The target was a DUF1653 domain-containing protein from Eubacteriales.

Target sequence: MREVVVNRLYRHFKGNFYYVKDVAQHTETGEMMVVYQAMYGGYGTFVRPVDMFLEEVDPEREDNVTGQKYRFELYEK

Starting antibody Fv: VH: QVQLVQSGAEVKKPGASVKVSCKAFGYTFTDHRIHWVRQAPGQGLEWVGWINPKKDITRYAQKFQGRVTMTRDTSISTAYMELSRLRSDDTAVYYCARLPDNPANTALAYWGQGTMVTVSS VL: DIQMTQSPSSVSASVGDRVTIACQASQSVDDSLNWYQQRPGKAPQLLIYKADNLQSGVPSRFSGSGSGTDFTLTINSLQPEDFATYYCQQFEREPRTFGGGTKLEIK

A model of the two together, with the target as the first chain:
């Protein structure tokens, strides 16, 4: 199982890039959340449960522009 | 111009099967998936699944797993949807549909005219 | 499955009016939301894809907005041909699911 790597760039399966700033705990639910920022448009900051951030995508998904296995993939270059 | 032409209306008894066809015109049939969507009389739309005619790969909504089979004949540019063990709540208009050429657009832009399937005793 | 809830289920309006139709998803669908128009006895027709992109050939009086769970379709200056049923559809997760529809009727 993958772990979230903070202060790194990730590519979404639709082709856009996001910067992971932190992983934080939701105080009300106890759920671990990924804090990440879009590297396009308005540069918005978003929160998503770690499980959902790390999930796989169907490789046959029609909007899987990159062909990647994961919803967010760690960008090595 | 892209066009999807479906087979004619069907009347079936409960327990039977139905096979609806969707013939594609105006594009290379194997380049695009065919989606199937149904609509019961006076009701909303329900996605059934898709077939990739090039790879011969299918995906079905869980609700139809075990009862639906999607196939194609690439020599006549035709997709098929077969639904077995029919029951009265399968009465619906069945549509085939296709995405546009633009890969950024994953909406159902081209639709067949629909095939009415009526299941009655 | 992601449930899509449309409101209102029907609306009565006059030619020239501005109408707003809402669609709410049971979980985030990001921008993976389409809008379709269906006239009686006809197949659905695509209006808006990916929340706010106008499909080619669709009049500019139609617009979409929203992201995540809350989306709207707006029709400015209704025309006689706009009286139809409107459906939202998410495609973020299979199965693709549609809203229950909003019937737009002439007043």
């Amino acid at each position: 199982m993958r772990e979230v790597v903070v202060n790194r760039l990730y590519r979404h399966f639709k082709g856009n890039f996001y910067y992971v700033k932190d992983v934080a705990q939701h105080t009300e639910t106890g759920e671990m959340m990924v804090v990440y920022q879009a590297m396009y448009g308005g540069y918005g900051t978003f929160v998503r449960p770690v499980d959902m951030f790390l999930e796989e995508v169907d490789p046959e998904r029609e909007d899987n522009v990159t062909g990647q296995k994961y919803r967010f993939e760690l960008y090595e270059k | 111009q892209v066009q999807l032409v479906q087979s004619g209306a069907e009347v079936k008894k409960p327990g039977a099967s139905v096979k609806v066809s969707c013939k594609a015109f105006g594009y290379t049939f194997t380049d695009h998936r065919i989606h199937w969507v149904r609509q019961a009389p006076g009701q909303g739309l329900e996605w059934v699944g898709w077939i990739n005619p090039k790879k011969d790969i299918t995906r079905y909504a869980q609700k139809f797993q075990g009862r639906v089979t999607m196939t194609r004949d690439t020599s006549i540019s035709t997709a098929y949807m077969e639904l077995s063990r029919l029951r009265s709540d399968d009465t619906a208009v069945y549509y085939c549909a296709r995405l546009p050429d633009n890969p950024a657009n994953t909406a159902l832009a081209y639709w067949g005219q629909g095939t009415m399937v009526t299941v009655s005793s | 499955d992601i449930q899509m809830t449309q409101s209102p289920s029907s609306v009565s309006a006059s030619v020239g009016d501005r109408v707003t139709i809402a669609c709410q998803a049971s979980q985030s669908v990001d921008d993976s939301l389409n809008w379709y128009q269906q006239r009686p006895g006809k197949a659905p027709q695509l209006l808006i894809y990916k929340a706010d992109n106008l499909q080619s050939g669709v009049p500019s009086r139609f617009s979409g907005s929203g992201s995540g769970t809350d989306f709207t379709l707006t029709i400015n200056s209704l025309q006689p041909e706009d009286f139809a049923t409107y459906y939202c559809q998410q495609f973020e997760r299979e199965p693709r699911t549609f809203g229950g529809g909003t019937k737009l009727e002439i007043k």

All structures and outcomes reported here were computed predictions, and none was measured.

## Step 1: Heavy 102 and 106, light 92

With each chain numbered sequentially, the edits were N to S at heavy position 102, T to V at heavy position 106 and E to I at light position 92. Heavy N102 had no stable contact, heavy T106 rested against target D63, and light E92 formed salt bridges with target K14, R61 and R71. Predicted association was disfavored relative to the parent sequence. No reliable pose emerged. Losing the salt bridges was a plausible cause, though the edits were not separated.

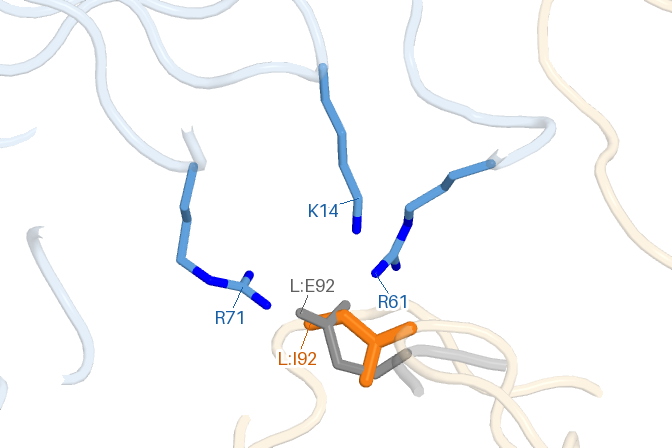
E to I at light position 92, overlaid on the parent pose, with the old side chain gray, the new one orange, and target K14, R61 and R71 blue. Dashes in these pictures mark polar contacts in a single prediction; only those that persist from model to model count as bonds in the text.

## Step 2: Light 93

R to N at light position 93 replaced an arginine that paired with target E55 but lay near the similarly charged R48 and R71. Binding was expected to be neither stronger nor weaker, and the parent sequence stayed. The asparagine touched target M52 and hydrogen-bonded to R71, so these contacts and the relief of repulsion may only have offset the lost salt bridge.

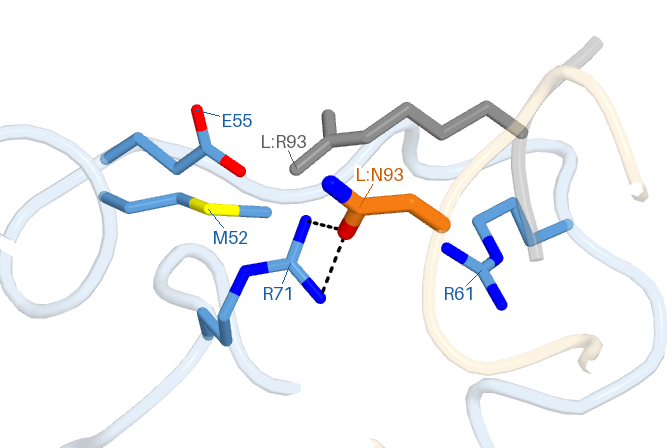
R to N at light position 93, with target M52, E55, R61 and R71.

## Step 3: Heavy 99

L to W at heavy position 99 enlarged a CDR-H3 residue lying against target E62. The parent sequence was predicted to remain the better binder. The variant could not be placed confidently, perhaps because the indole lacked room.

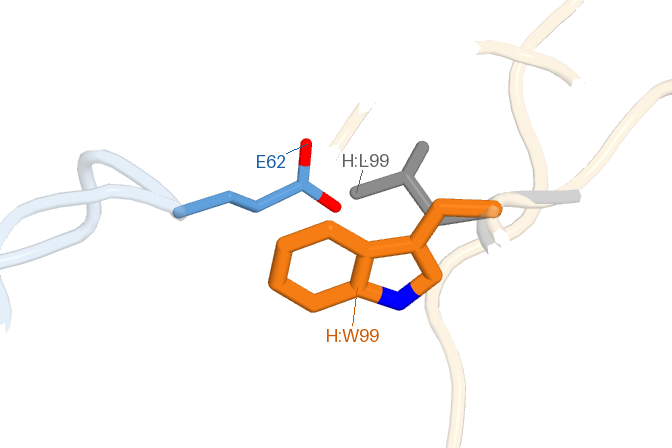
L to W at heavy position 99, overlaid on the parent pose, with target E62.

## Step 4: Light 93

R to Y at light position 93 again removed the arginine beside target E55, R48 and R71. Modelled binding was greatly enhanced, and the variant became the parent sequence. The tyrosine lay against target R48, M52 and R71 and hydrogen-bonded to R48, while light E92 gained contact with target H12. Since asparagine had also removed the charge, the benefit probably came from the ring, whose flat face suits arginine and methionine.

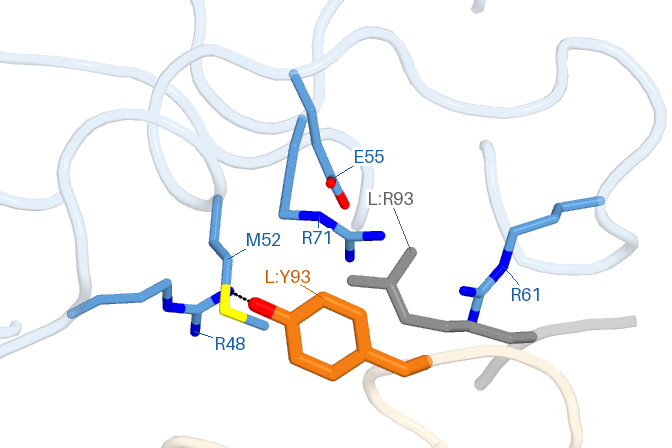
R to Y at light position 93, with target R48, M52, E55, R61 and R71.

## Step 5: Light 28

S to Y at light position 28 altered a CDR-L1 serine that only grazed target Y36, F46, V47 and R48. The variant was predicted to bind much more loosely and was dropped. The tyrosine merely brushed target V47 and R48, while packing was lost between light D30 and target Y18, and between light E92 and target H12 and R48. The ring apparently unsettled its neighbours in this background.

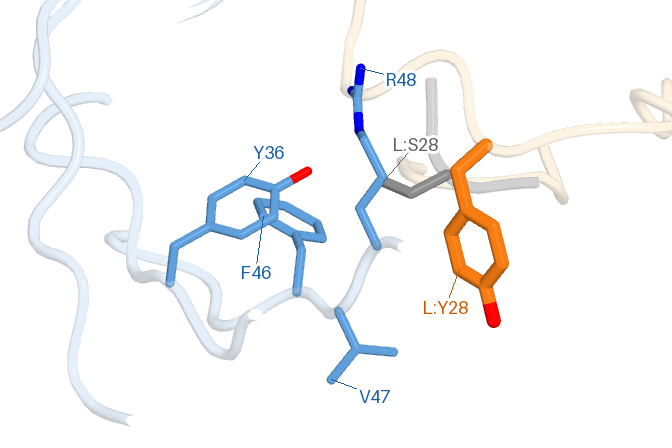
S to Y at light position 28, with target Y36, F46, V47 and R48.

## Step 6: Heavy 99, light 28 and 92

This step combined L to Y at heavy position 99, S to L at light position 28 and E to D at light position 92. Heavy L99 touched target E62, light S28 skimmed the surface, and light E92 engaged target H12, K14, R48, R61 and R71. Computed association was less favorable than for the parent sequence, which was retained.

The tyrosine still touched target E62, and the leucine met V47 and R48. The aspartate kept salt bridges to target R48 and R71 but lost H12 and K14. Its shorter reach may have mattered, as may the bulk at heavy position 99.

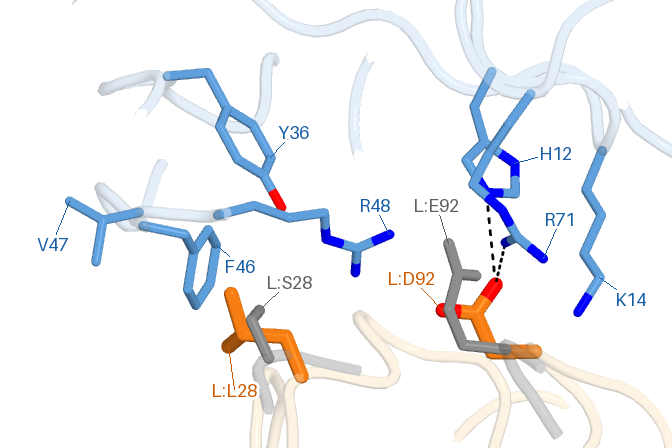
E to D at light position 92 and S to L at light position 28, with target residues including H12, K14, V47, R48 and R71.

## Step 7: Heavy 59

R to W at heavy position 59 replaced a CDR-H2 arginine that lay along target D58 and E60 and formed a salt bridge with D58. There was reason to expect much weaker binding, and the edit was discarded. No dependable pose resulted, but this acidic loop probably needed a positive partner.

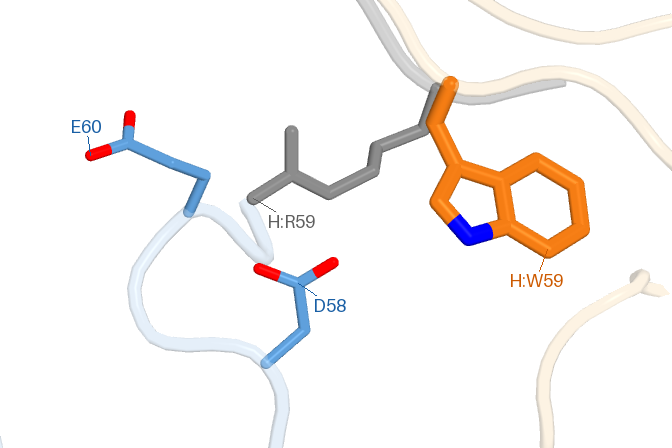
R to W at heavy position 59, with target D58 and E60.

## Step 8: Light 91

F to D at light position 91 changed a CDR-L3 residue that leaned on target K14 and made backbone hydrogen bonds to K14 and R61. The variant was predicted to outperform the parent sequence and replaced it. The aspartate kept those bonds and formed a salt bridge with target K14, which lost its bridge to light E92 but gained a hydrogen bond with heavy T106. This arrangement around the lysine seemingly outweighed repulsion from nearby target D63.

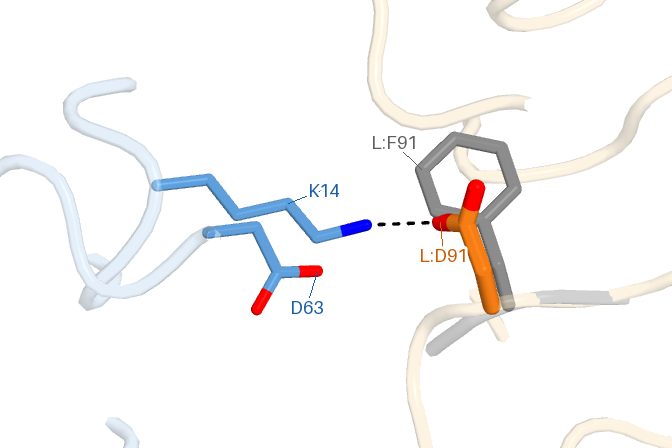
F to D at light position 91, with target K14 and D63.

## Step 9: Light 94

E to I at light position 94 removed a glutamate that touched target R61 and sat near the acidic D58. Predicted binding was diminished, so the glutamate stayed. The isoleucine still touched target R61, but hydrogen bonds from heavy R33 to target E62 and from heavy T106 to target K14 disappeared. These indirect losses may have exceeded any relief from repulsion.

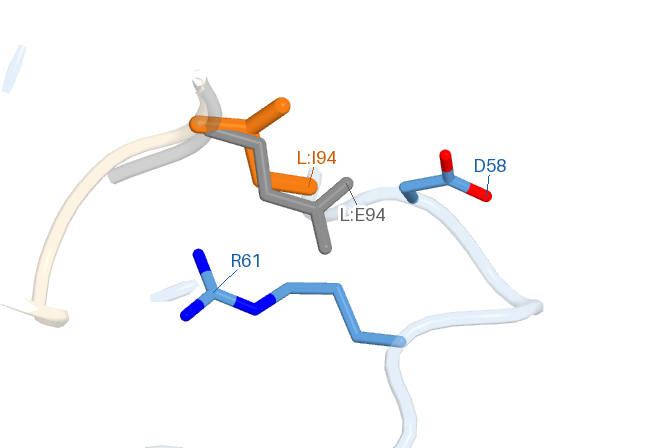
E to I at light position 94, with target D58 and R61.

## Step 10: Light 93

Y to W at light position 93 enlarged the ring that contacted target R48, M52 and R71. The variant was modelled as binding more tightly and became the parent sequence. Tryptophan retained all three partners without the hydrogen bond to target R48. Its broader surface presumably more than repaid that loss and the loss of some CDR-L1 contacts with target Y18 and Y36.

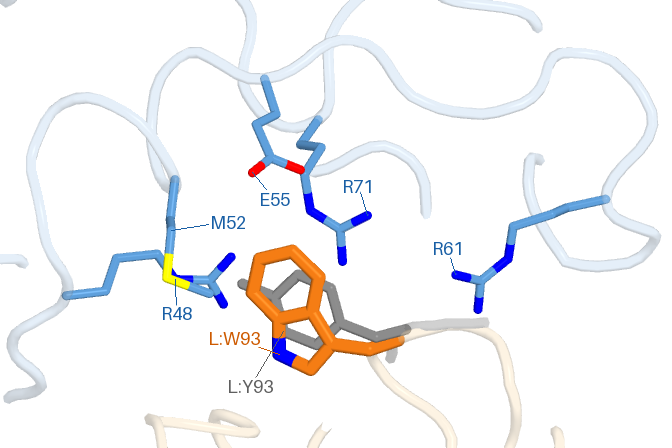
Y to W at light position 93, with target R48, M52, E55, R61 and R71.

## Step 11: Light 28

S to W at light position 28 replaced the serine at the fringe of target Y36, F46, V47 and R48. Association was predicted to be disfavored, and the parent sequence stood. The tryptophan spread over target M33, V47, R48, P49 and M52, so the contacts did not explain the decline.

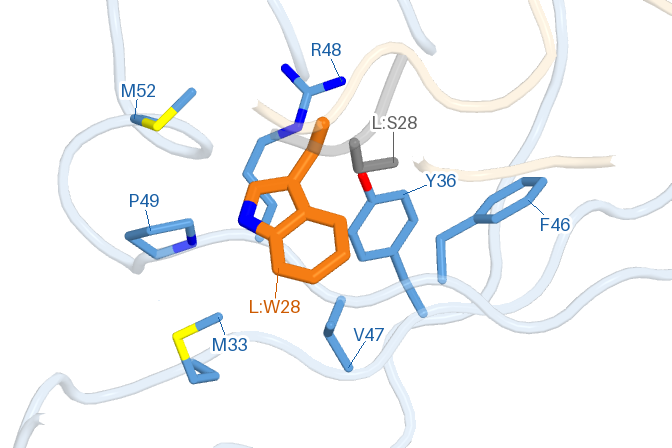
S to W at light position 28, with target residues including M33, V47, R48, P49 and M52.

## Step 12: Light 30

D to F at light position 30 removed a CDR-L1 aspartate that formed a salt bridge with target R48, hydrogen-bonded to Y36 and touched F46. Much weaker binding was expected, and the edit was not kept. The phenylalanine met target H12, Y18, Y36 and F72, and neighbouring contacts shifted, with light D31 and S32 losing hydrogen bonds to target Y40 and K14, respectively. Aromatic packing apparently could not replace the polar interactions.

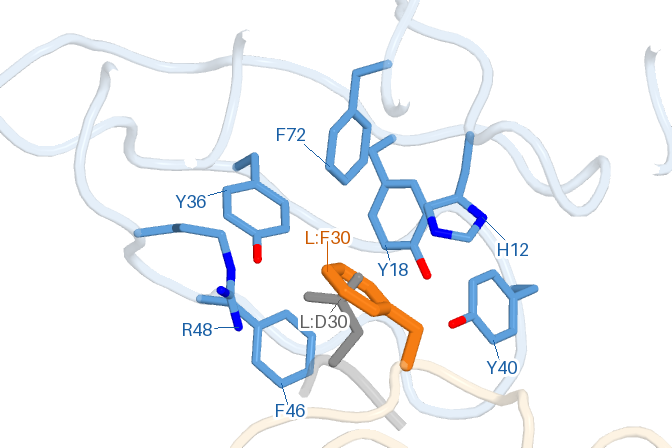
D to F at light position 30, with target residues including H12, Y18, Y36, R48 and F72.

## Step 13: Light 30

D to R at light position 30 reversed the charge of the same partner of target R48 and Y36. The parent sequence remained by far the better predicted binder. The variant's pose was uncertain, but repulsion from target R48 was a likely cause.

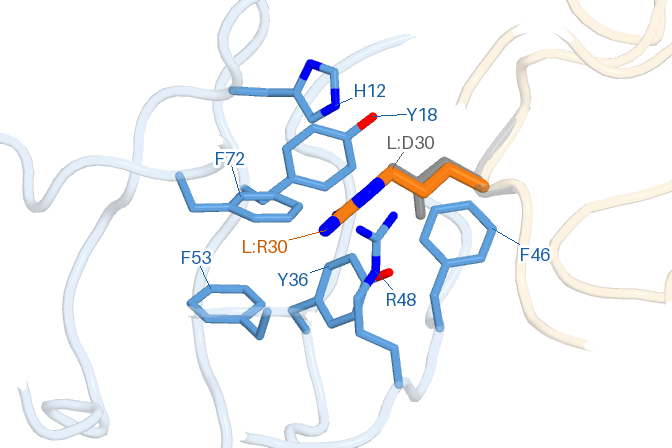
D to R at light position 30, overlaid on the parent pose, with target residues including Y36, F46 and R48.

## Step 14: Heavy 31

D to E at heavy position 31 lengthened a CDR-H1 residue with no persistent target contact. Computed binding was essentially unaffected, and the parent sequence was kept. The glutamate likewise found no partner, consistent with a position outside the interface.

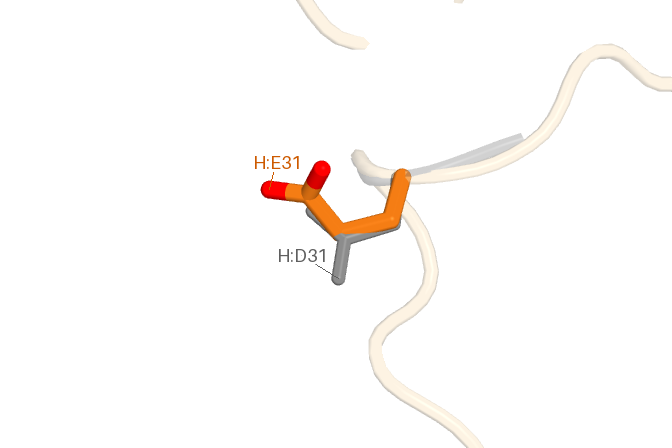
D to E at heavy position 31, with no target residue near enough to draw.

## Step 15: Light 28

S to Y at light position 28 recurred, now alongside light D91 and W93, with the serine still only skirting target Y36, F46, V47 and R48. The variant was predicted to bind much like the parent sequence and was not adopted. This time the tyrosine settled against target M33, V47, R48 and P49, while light W93 exchanged target R48 for E55. Gains and losses may have cancelled, and the contrast with step 5 suggested that the effect depended on the surrounding residues.

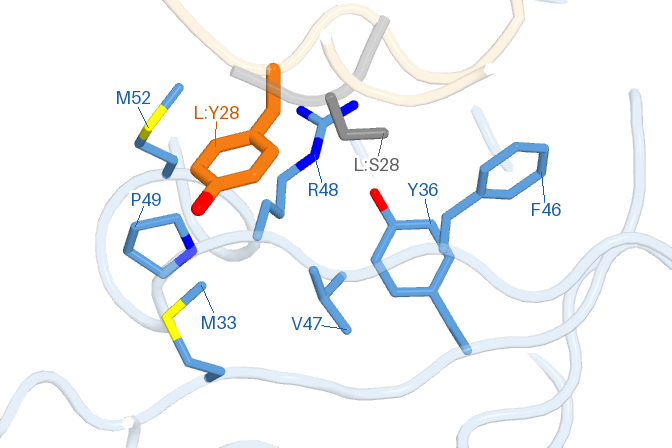
S to Y at light position 28, with target residues including M33, V47, R48 and P49.

## Step 16: Heavy 33, 99 and 106

The heavy chain received R to H at position 33, L to G at position 99 and T to S at position 106. The arginine had contacted target E60 and E62, the leucine target E62, and the threonine target K14 and D63. Predicted association was favored over the parent sequence, and all three edits were kept.

The histidine retained target E62 but lost the bond to the E60 backbone, and the glycine made no lasting contact. The serine gave up target K14 and hydrogen-bonded to D63, while heavy P103 reached target V65. Smaller side chains may have let the heavy chain fit this loop better, though no single edit could be credited.

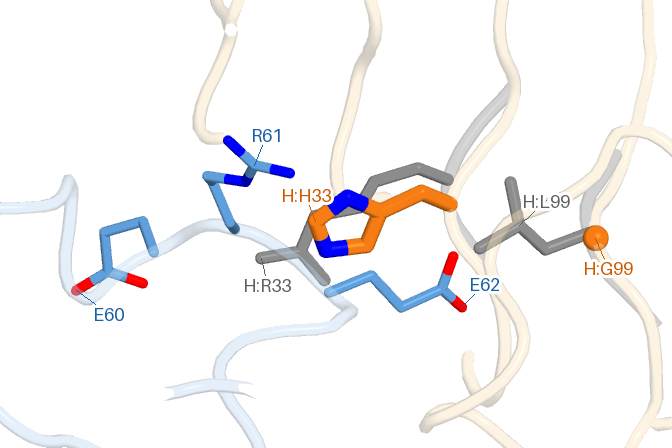
R to H at heavy position 33 and L to G at heavy position 99, with target E60, R61 and E62.

## The resulting design and the target's preferences

The best design, predicted to bind far better than the start, carried heavy H33, G99 and S106 with light D91 and W93.

Final sequence: VH: QVQLVQSGAEVKKPGASVKVSCKAFGYTFTDHHIHWVRQAPGQGLEWVGWINPKKDITRYAQKFQGRVTMTRDTSISTAYMELSRLRSDDTAVYYCARGPDNPANSALAYWGQGTMVTVSS VL: DIQMTQSPSSVSASVGDRVTIACQASQSVDDSLNWYQQRPGKAPQLLIYKADNLQSGVPSRFSGSGSGTDFTLTINSLQPEDFATYYCQQDEWEPRTFGGGTKLEIK

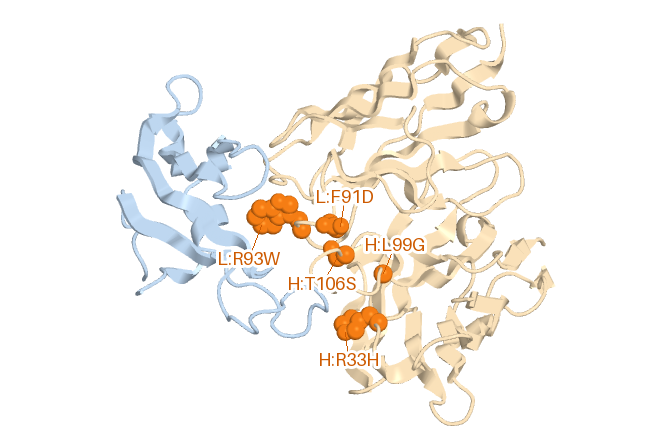
The whole final complex, with the target pale blue, the binder pale orange and side chains differing from the start as orange spheres.

The predictions favored acidic light-chain residues against the target's basic patch: D30 for target R48, D91 for target K14, and E92 for target R48 and R71. At light position 93 they favored an aromatic ring, preferably tryptophan, against target R48, M52 and R71. The target's acidic loop was met by positive heavy-chain residues, with R59 paired to target D58 and the unvaried K55 to target E60. Smaller residues at heavy positions 33, 99 and 106 were favored as a group.

The predictions argued against giving up the charged residues at light positions 30 and 94 or heavy position 59, and against a large ring at heavy position 99. Bulk at light position 28 never improved on serine, even when it added contacts.